User: What surface does this minibinder cover on its target, a RelE/ParE family toxin from a Pseudomonas type II toxin-antitoxin system?

Target: MPPHKNENTDTASNSPRIVKFYPAKAVGKDMGATPEREQSRFVTNLTLLSNNMEPACTVSPLKALGPNVYELKENGRPAWRCVYYTGVKGVIYVLYVAEKTTNGVDRQLMSTVEKRLKALIAAIKAGDE

Starting binder: NFFKVFQKHFKKLNKKLKKLKKAKSSSSSSSEVSSLKKEIKKEKKIIKSLVKLFLEYIKAVNQ

This is the structural model for those sequences.
């Protein structure tokens, strides 16, 4: 099973992907509230992913939310997470950016991402996205 | 932060362009020149994608 369509950093056949925020206003707000250092690191890693290159941070699947949902992990103090969805060919949808807290953030993260992902899929079916 | 990320990649690109000019004038191996050209193409792709991501962000926060 190929790992996430990941190839080495020098791949000749991959088309670049577009990074989009969905919902745009909410994720834009999430990203704007992110501290400078973590924001820069997420921007760098999303840019690498859009060119089908290896990210420079830990990436984990969120399997409970279905296929093609992943999180970028910035494990500073405090830790931050950026969740994205790759189920639409050619696009990386950023769904959520937030500070990780102890227990409540994981539940809020899963609930928020599930809601936003369902809304995204519905919007794609309706031709609105 | 987008500015710091832009600065980093523009500096990387300029450094590689200077190395390429030096490699061509010093009769370095064709494999070194080819490798530098690939790295420059990669940095250009990164910068292009970074511009697109910045525009997505600006559109989102200005709604």

Expert: Its two helices cover a target strand carrying V19 and F21, and helical stretches from A24 to G32 and E36 to N51, with M53 just beyond. Every structure and binding outcome here is computed, not measured.

User: How does the binder fare with K42→R + K45→E + E56→R + A60→N?

Expert: K42 touches target M53, K45 grazes N51, E56 meets K20 and hydrogen-bonds to F21's backbone, and A60 rests on F21 and A24. Predicted binding is far weaker, with no reliable pose. Arginine beside target K20 may be repelled, though no swap is isolated.

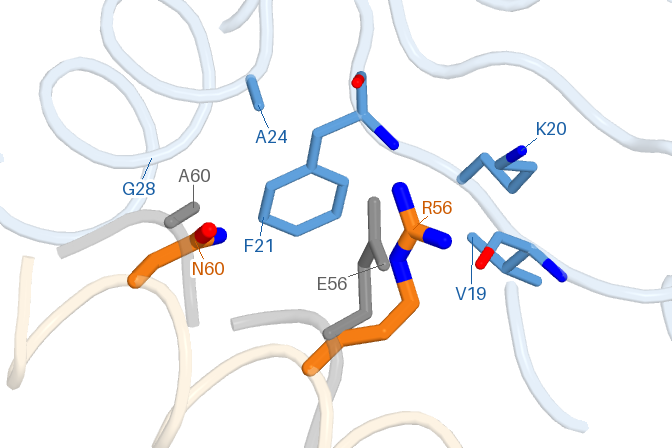
E56→R and A60→N near target K20, F21 and A24, with old side chains gray, new ones orange and target residues blue. These views use one predicted model apiece and draw its polar contacts as dashes; only those that persist from model to model count as bonds in the text.

User: What about Y57→M + A60→V?

Expert: Y57 lies against target F21, M31 and G32, next to A60's patch. The variant ranks far worse and cannot be placed confidently. Losing the ring or crowding alanine's space could explain it.

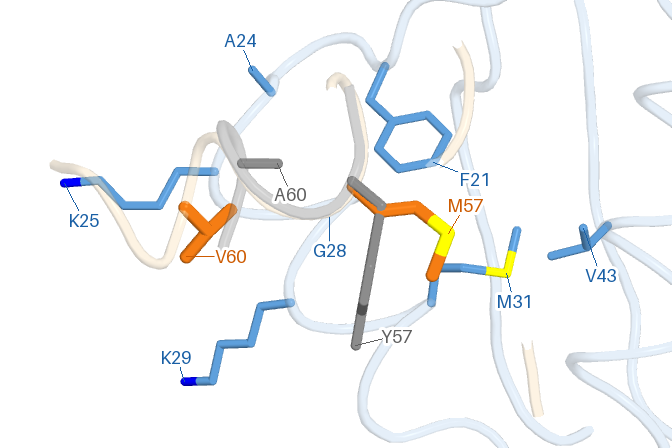
Y57→M and A60→V near target F21, A24 and M31.

User: And N1→S + L53→F?

Expert: N1 hydrogen-bonds to target E36 and S40, while L53 sits on V19, F21 and V43. This design is predicted to bind better and becomes the incumbent. S1 bonds to both partners through backbone hydrogen bonds, and F53 also reaches target L46. Binder E56 trades F21 for I18. The ring plausibly fills the hydrophobic patch more fully, but serine may contribute.

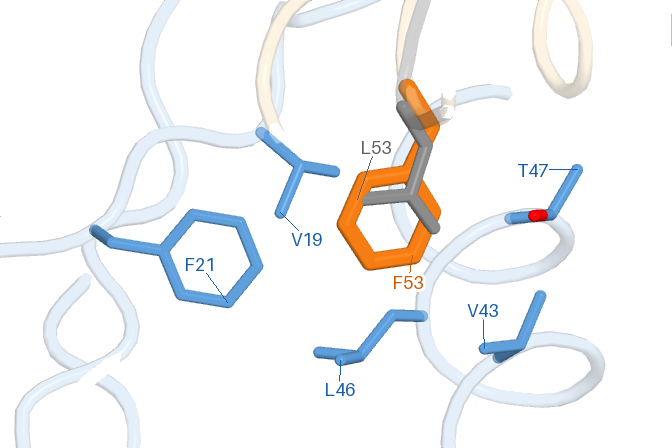
L53→F among target V19, F21, V43 and L46.

User: What does F2→M + I46→L do?

Expert: F2 contacts target V43, and I46 now touches L48 and M53. The modelled interface deteriorates. M2 moves to target M31 and Q39, leucine exchanges M53 for T47, and binder S1 loses its S40 bond. That rearrangement near the binder's N-terminus may be the cost.

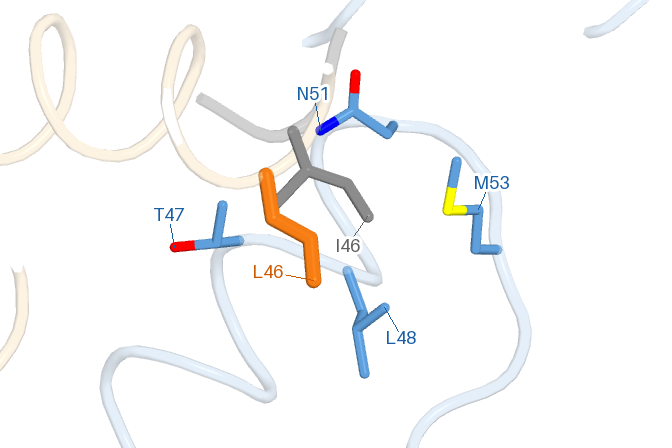
I46→L beside target T47, L48, N51 and M53.

User: How about E56→K + Y57→L?

Expert: E56 touches target I18, and Y57 covers F21, M31 and G32. The modelled interaction gets much weaker, leaving the pose uncertain. Lysine puts positive charge near target K20, and leucine lacks tyrosine's flat face; either could matter.

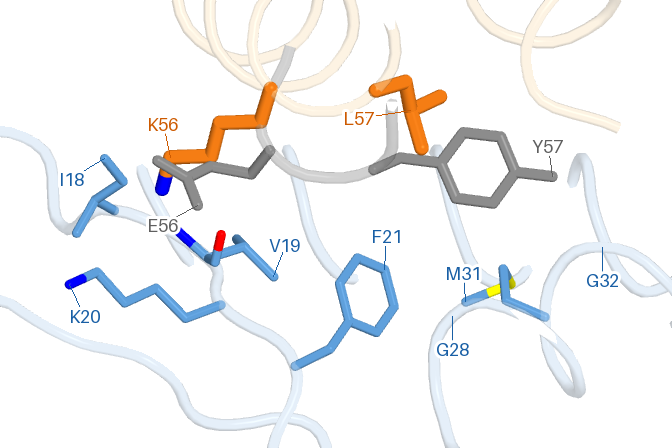
E56→K and Y57→L near target I18, K20, F21 and M31.

User: And F2→W + I46→M + F53→D + Q63→E?

Expert: F2 meets target V43, I46 meets L48 and M53, F53 fills the hydrophobic patch, and Q63 brushes A24 and K25. The design ranks far worse, without a dependable pose. Aspartate is the likeliest cause, since burying charge among hydrocarbon side chains is expensive.

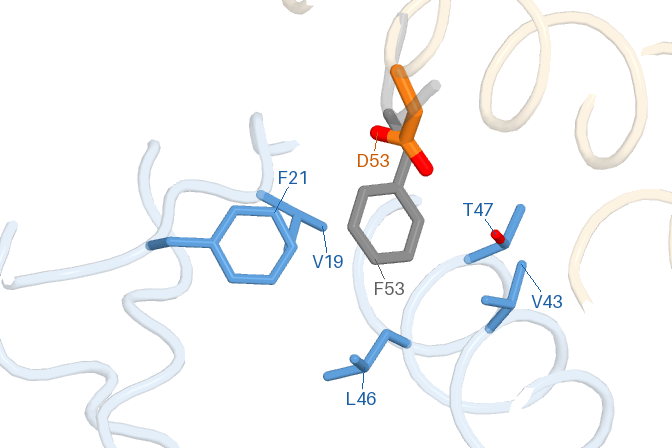
F53→D among target V19, F21, V43 and L46.

User: What happens with S1→R + K42→Y + I46→V + E56→Y?

Expert: S1 bonds to target E36 and S40, K42 and I46 share M53, and E56 touches I18. Predicted binding is much weaker. No trustworthy arrangement emerges, so contacts cannot identify the cause.

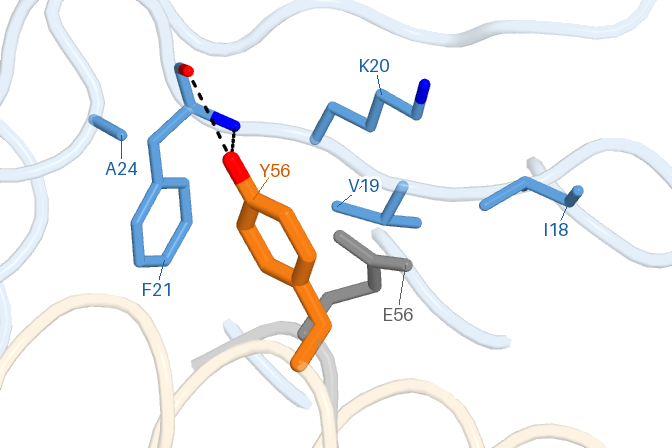
E56→Y near target I18, K20 and F21.

User: And K4→E + L50→Y?

Expert: K4 leans on target E36, while L50 only skims V43 and T47. The modelled interface deteriorates sharply, and the binder sits differently. Y50 hydrogen-bonds to T47, but E4 has no lasting target contact. Repulsion from E36 or tyrosine's bulk may displace the binder.

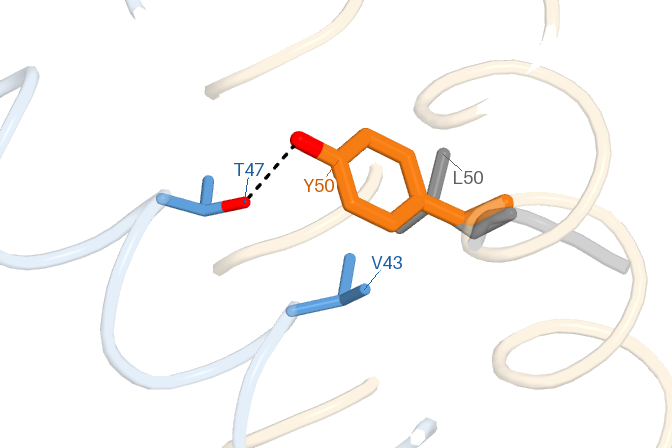
L50→Y beside target V43 and T47.

User: What of K4→R + V5→D + L50→I + Y57→F?

Expert: K4 meets target E36, V5 covers S40, V43 and T44, L50 skims V43 and T47, and Y57 spans F21, M31 and G32. The variant is predicted to bind far worse, its placement unresolved. Three swaps are conservative, which casts suspicion on aspartate against target V43.

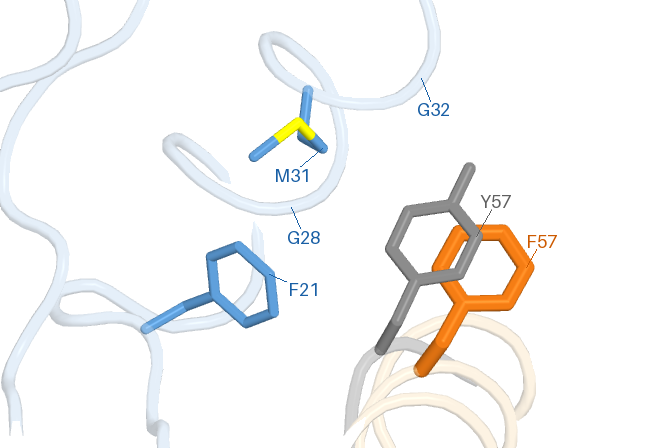
Y57→F near target F21, M31 and G32.

User: How does V5→M + K42→E + E56→R + Q63→L fare?

Expert: V5 sits on target S40, V43 and T44, K42 on M53 and E56 on I18, while Q63 brushes A24 and K25. It ranks far worse, with no convincing pose. Positive charge near target K20 is again a possible reason.

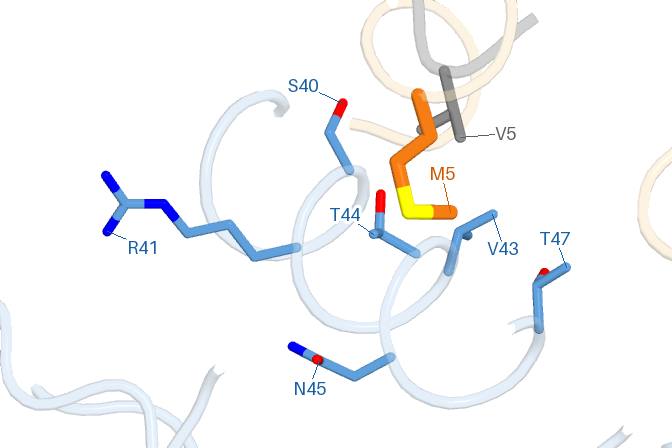
V5→M near target S40, V43 and T44.

User: And V5→I + K42→R + L50→R + Q63→R?

Expert: V5 and L50 flank target V43, K42 touches M53, and Q63 lies near K25. The modelled interaction gets far weaker, and docking is uncertain. Arginine may be too large and polar for leucine's place.

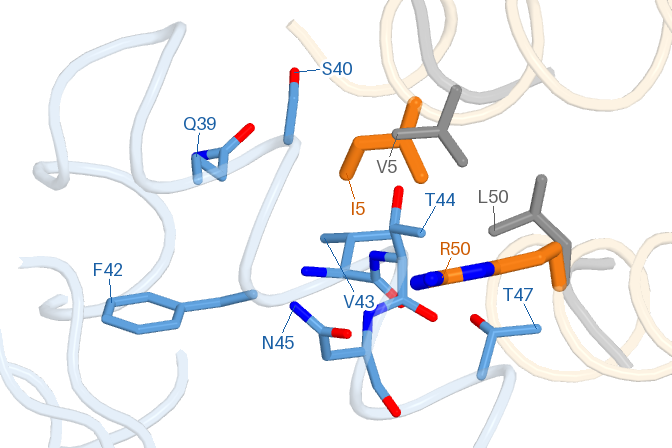
V5→I and L50→R near target V43, T44 and T47.

User: What about L50→M + E56→A?

Expert: L50 grazes target V43 and T47, and E56 touches I18. Predicted binding is far weaker, with no settled pose. Those sparse contacts hardly explain it, though alanine removes a negative charge near target K20.

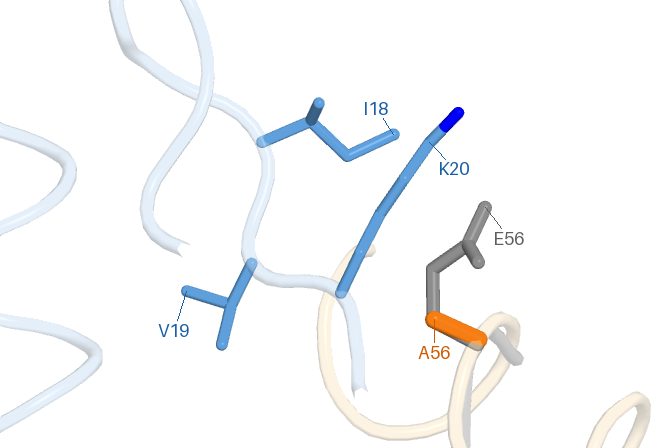
E56→A near target I18, V19 and K20.

User: And F2→V + V5→K + F53→Y + Q63→W?

Expert: F2, V5 and F53 converge on target V43, while Q63 brushes A24 and K25. The design ranks much worse and lacks a reliable placement. A smaller side chain, a charge and a hydroxyl together probably spoil the hydrophobic cluster.

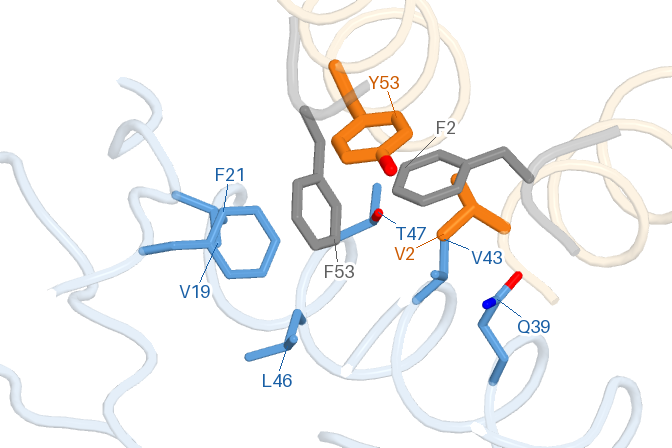
F2→V and F53→Y near target F21, V43 and L46.

User: What does F2→M + F10→D + L50→H + F54→K do?

Expert: F2 contacts target V43 and L50 grazes it, whereas F10 and F54 make no persistent target contact. The variant is predicted to bind far worse, with its pose in doubt. Those two phenylalanines may hold the binder's helices together, a job charges do poorly.

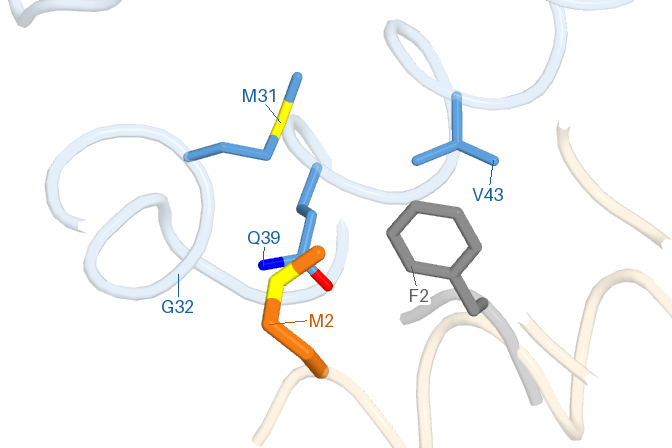
F2→M near target M31, Q39 and V43.

User: How about H9→Y + V33→I + K42→Q + I46→L?

Expert: H9 grazes target T44, V33 is off the interface, K42 touches M53, and I46 meets L48 and M53. The modelled interface improves, making this the incumbent. Leucine spans target T47, L48, N51 and M53, Q42 keeps M53, Y9 brushes T44, T47 and L48, and I33 stays clear. Broader coverage may help, but I46→L also appeared in a losing trial, so it cannot take sole credit.

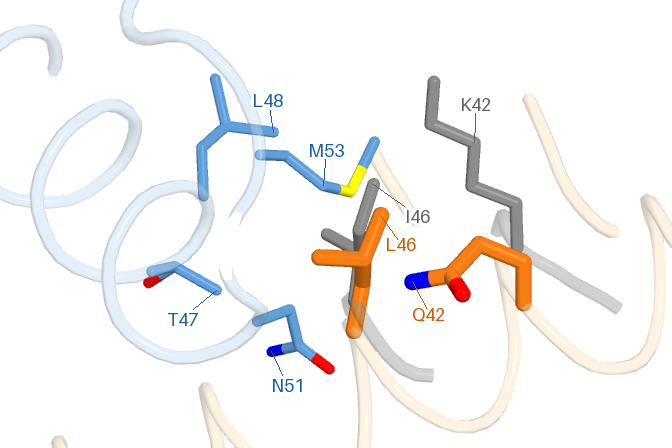
I46→L and K42→Q near target T47, L48, N51 and M53.

User: And F53→L + A60→N?

Expert: F53 covers target V19, F21, V43 and L46, and A60 touches F21 and A24. The modelled interaction gets much weaker. Leucine keeps all four partners, but N60 loses F21, and binder S1 loses its E36 bonds, although E56 regains F21. Asparagine may suit alanine's snug site poorly, and leucine may fill less space.

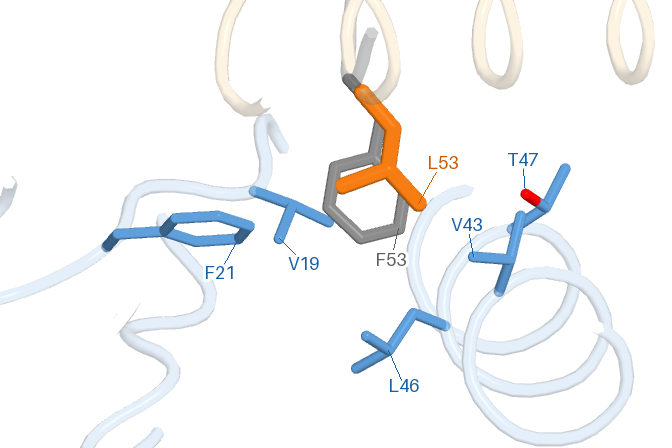
F53→L among target V19, F21, V43 and L46.

User: What happens with F2→M + Q7→K?

Expert: F2 rests on target V43, while Q7 has no regular target partner. The variant ranks worse. M2 keeps V43 and adds Q39, and K7 stays clear, but binder S1 loses bonds to E36 and S40, and binder L46 loses T47. Phenylalanine may steady the N-terminus better than flexible methionine.

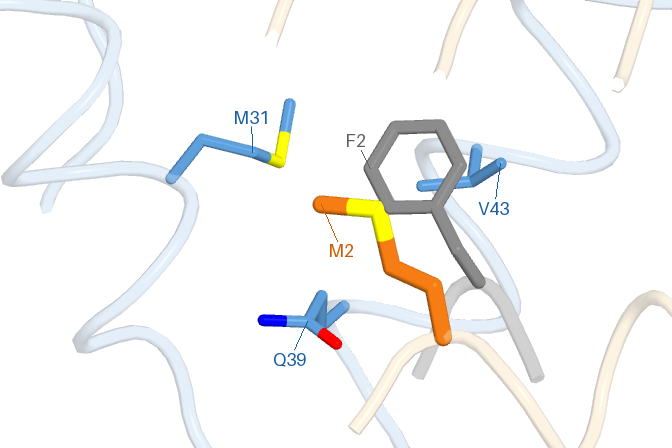
F2→M beside target M31, Q39 and V43.

User: And V5→Q + L46→Y + F53→L + V61→A?

Expert: V5 touches target S40 and V43, binder L46 spans T47, L48, N51 and M53, F53 fills the hydrophobic patch, and V61 covers G28. Predicted binding is far weaker, with no credible pose. Reshaping four packing contacts at once probably undermines the fit.

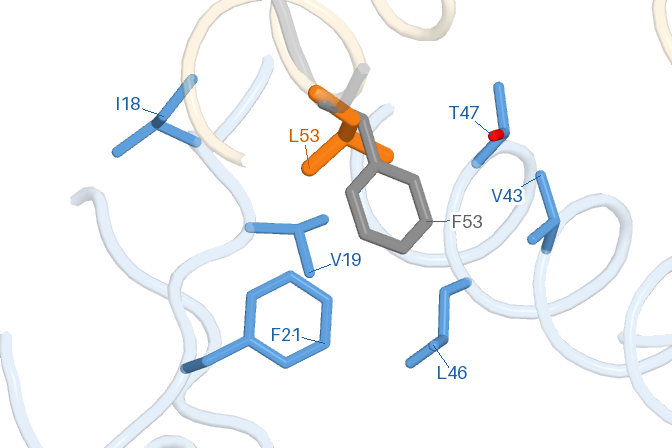
F53→L near target V19, F21, V43 and L46.

User: Which design leads overall, and what does this target want?

Expert: The incumbent, carrying N1→S + H9→Y + V33→I + K42→Q + I46→L + L53→F, ranks far better than the start and has a confidently predicted interface.

Final binder: SFFKVFQKYFKKLNKKLKKLKKAKSSSSSSSEISSLKKEIKQEKKLIKSLVKFFLEYIKAVNQ

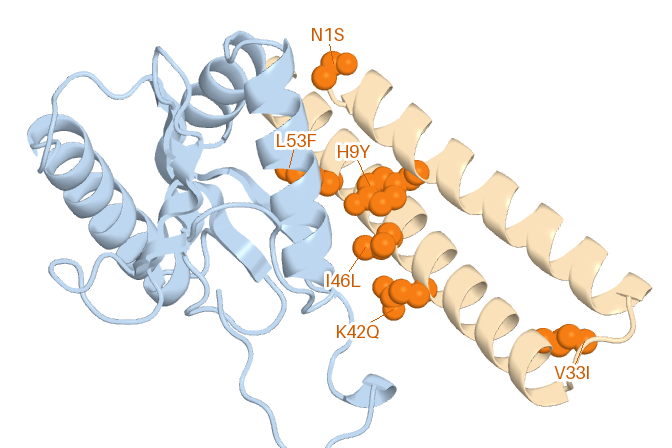
The final complex, with the target pale blue, the binder pale orange and changed side chains as orange spheres.

The predictions favor hydrophobic coverage of target V19, F21, V43 and L46, with binder F53 at the center and F2 and V5 around V43. They favor aromatic Y57 over target F21, M31 and G32, small A60 beside A24, V61 over G28, and leucine at binder position 46 near T47, L48 and M53. At the edges, binder S1 and K4 meet target E36, S49 hydrogen-bonds to N51, and acidic E56 sits beside K20.

They disfavor charges in the hydrophobic cluster, positive residues at binder position 56, methionine at 2, and replacing L50 or A60. Every trial combines swaps, so these single-position preferences remain inferences.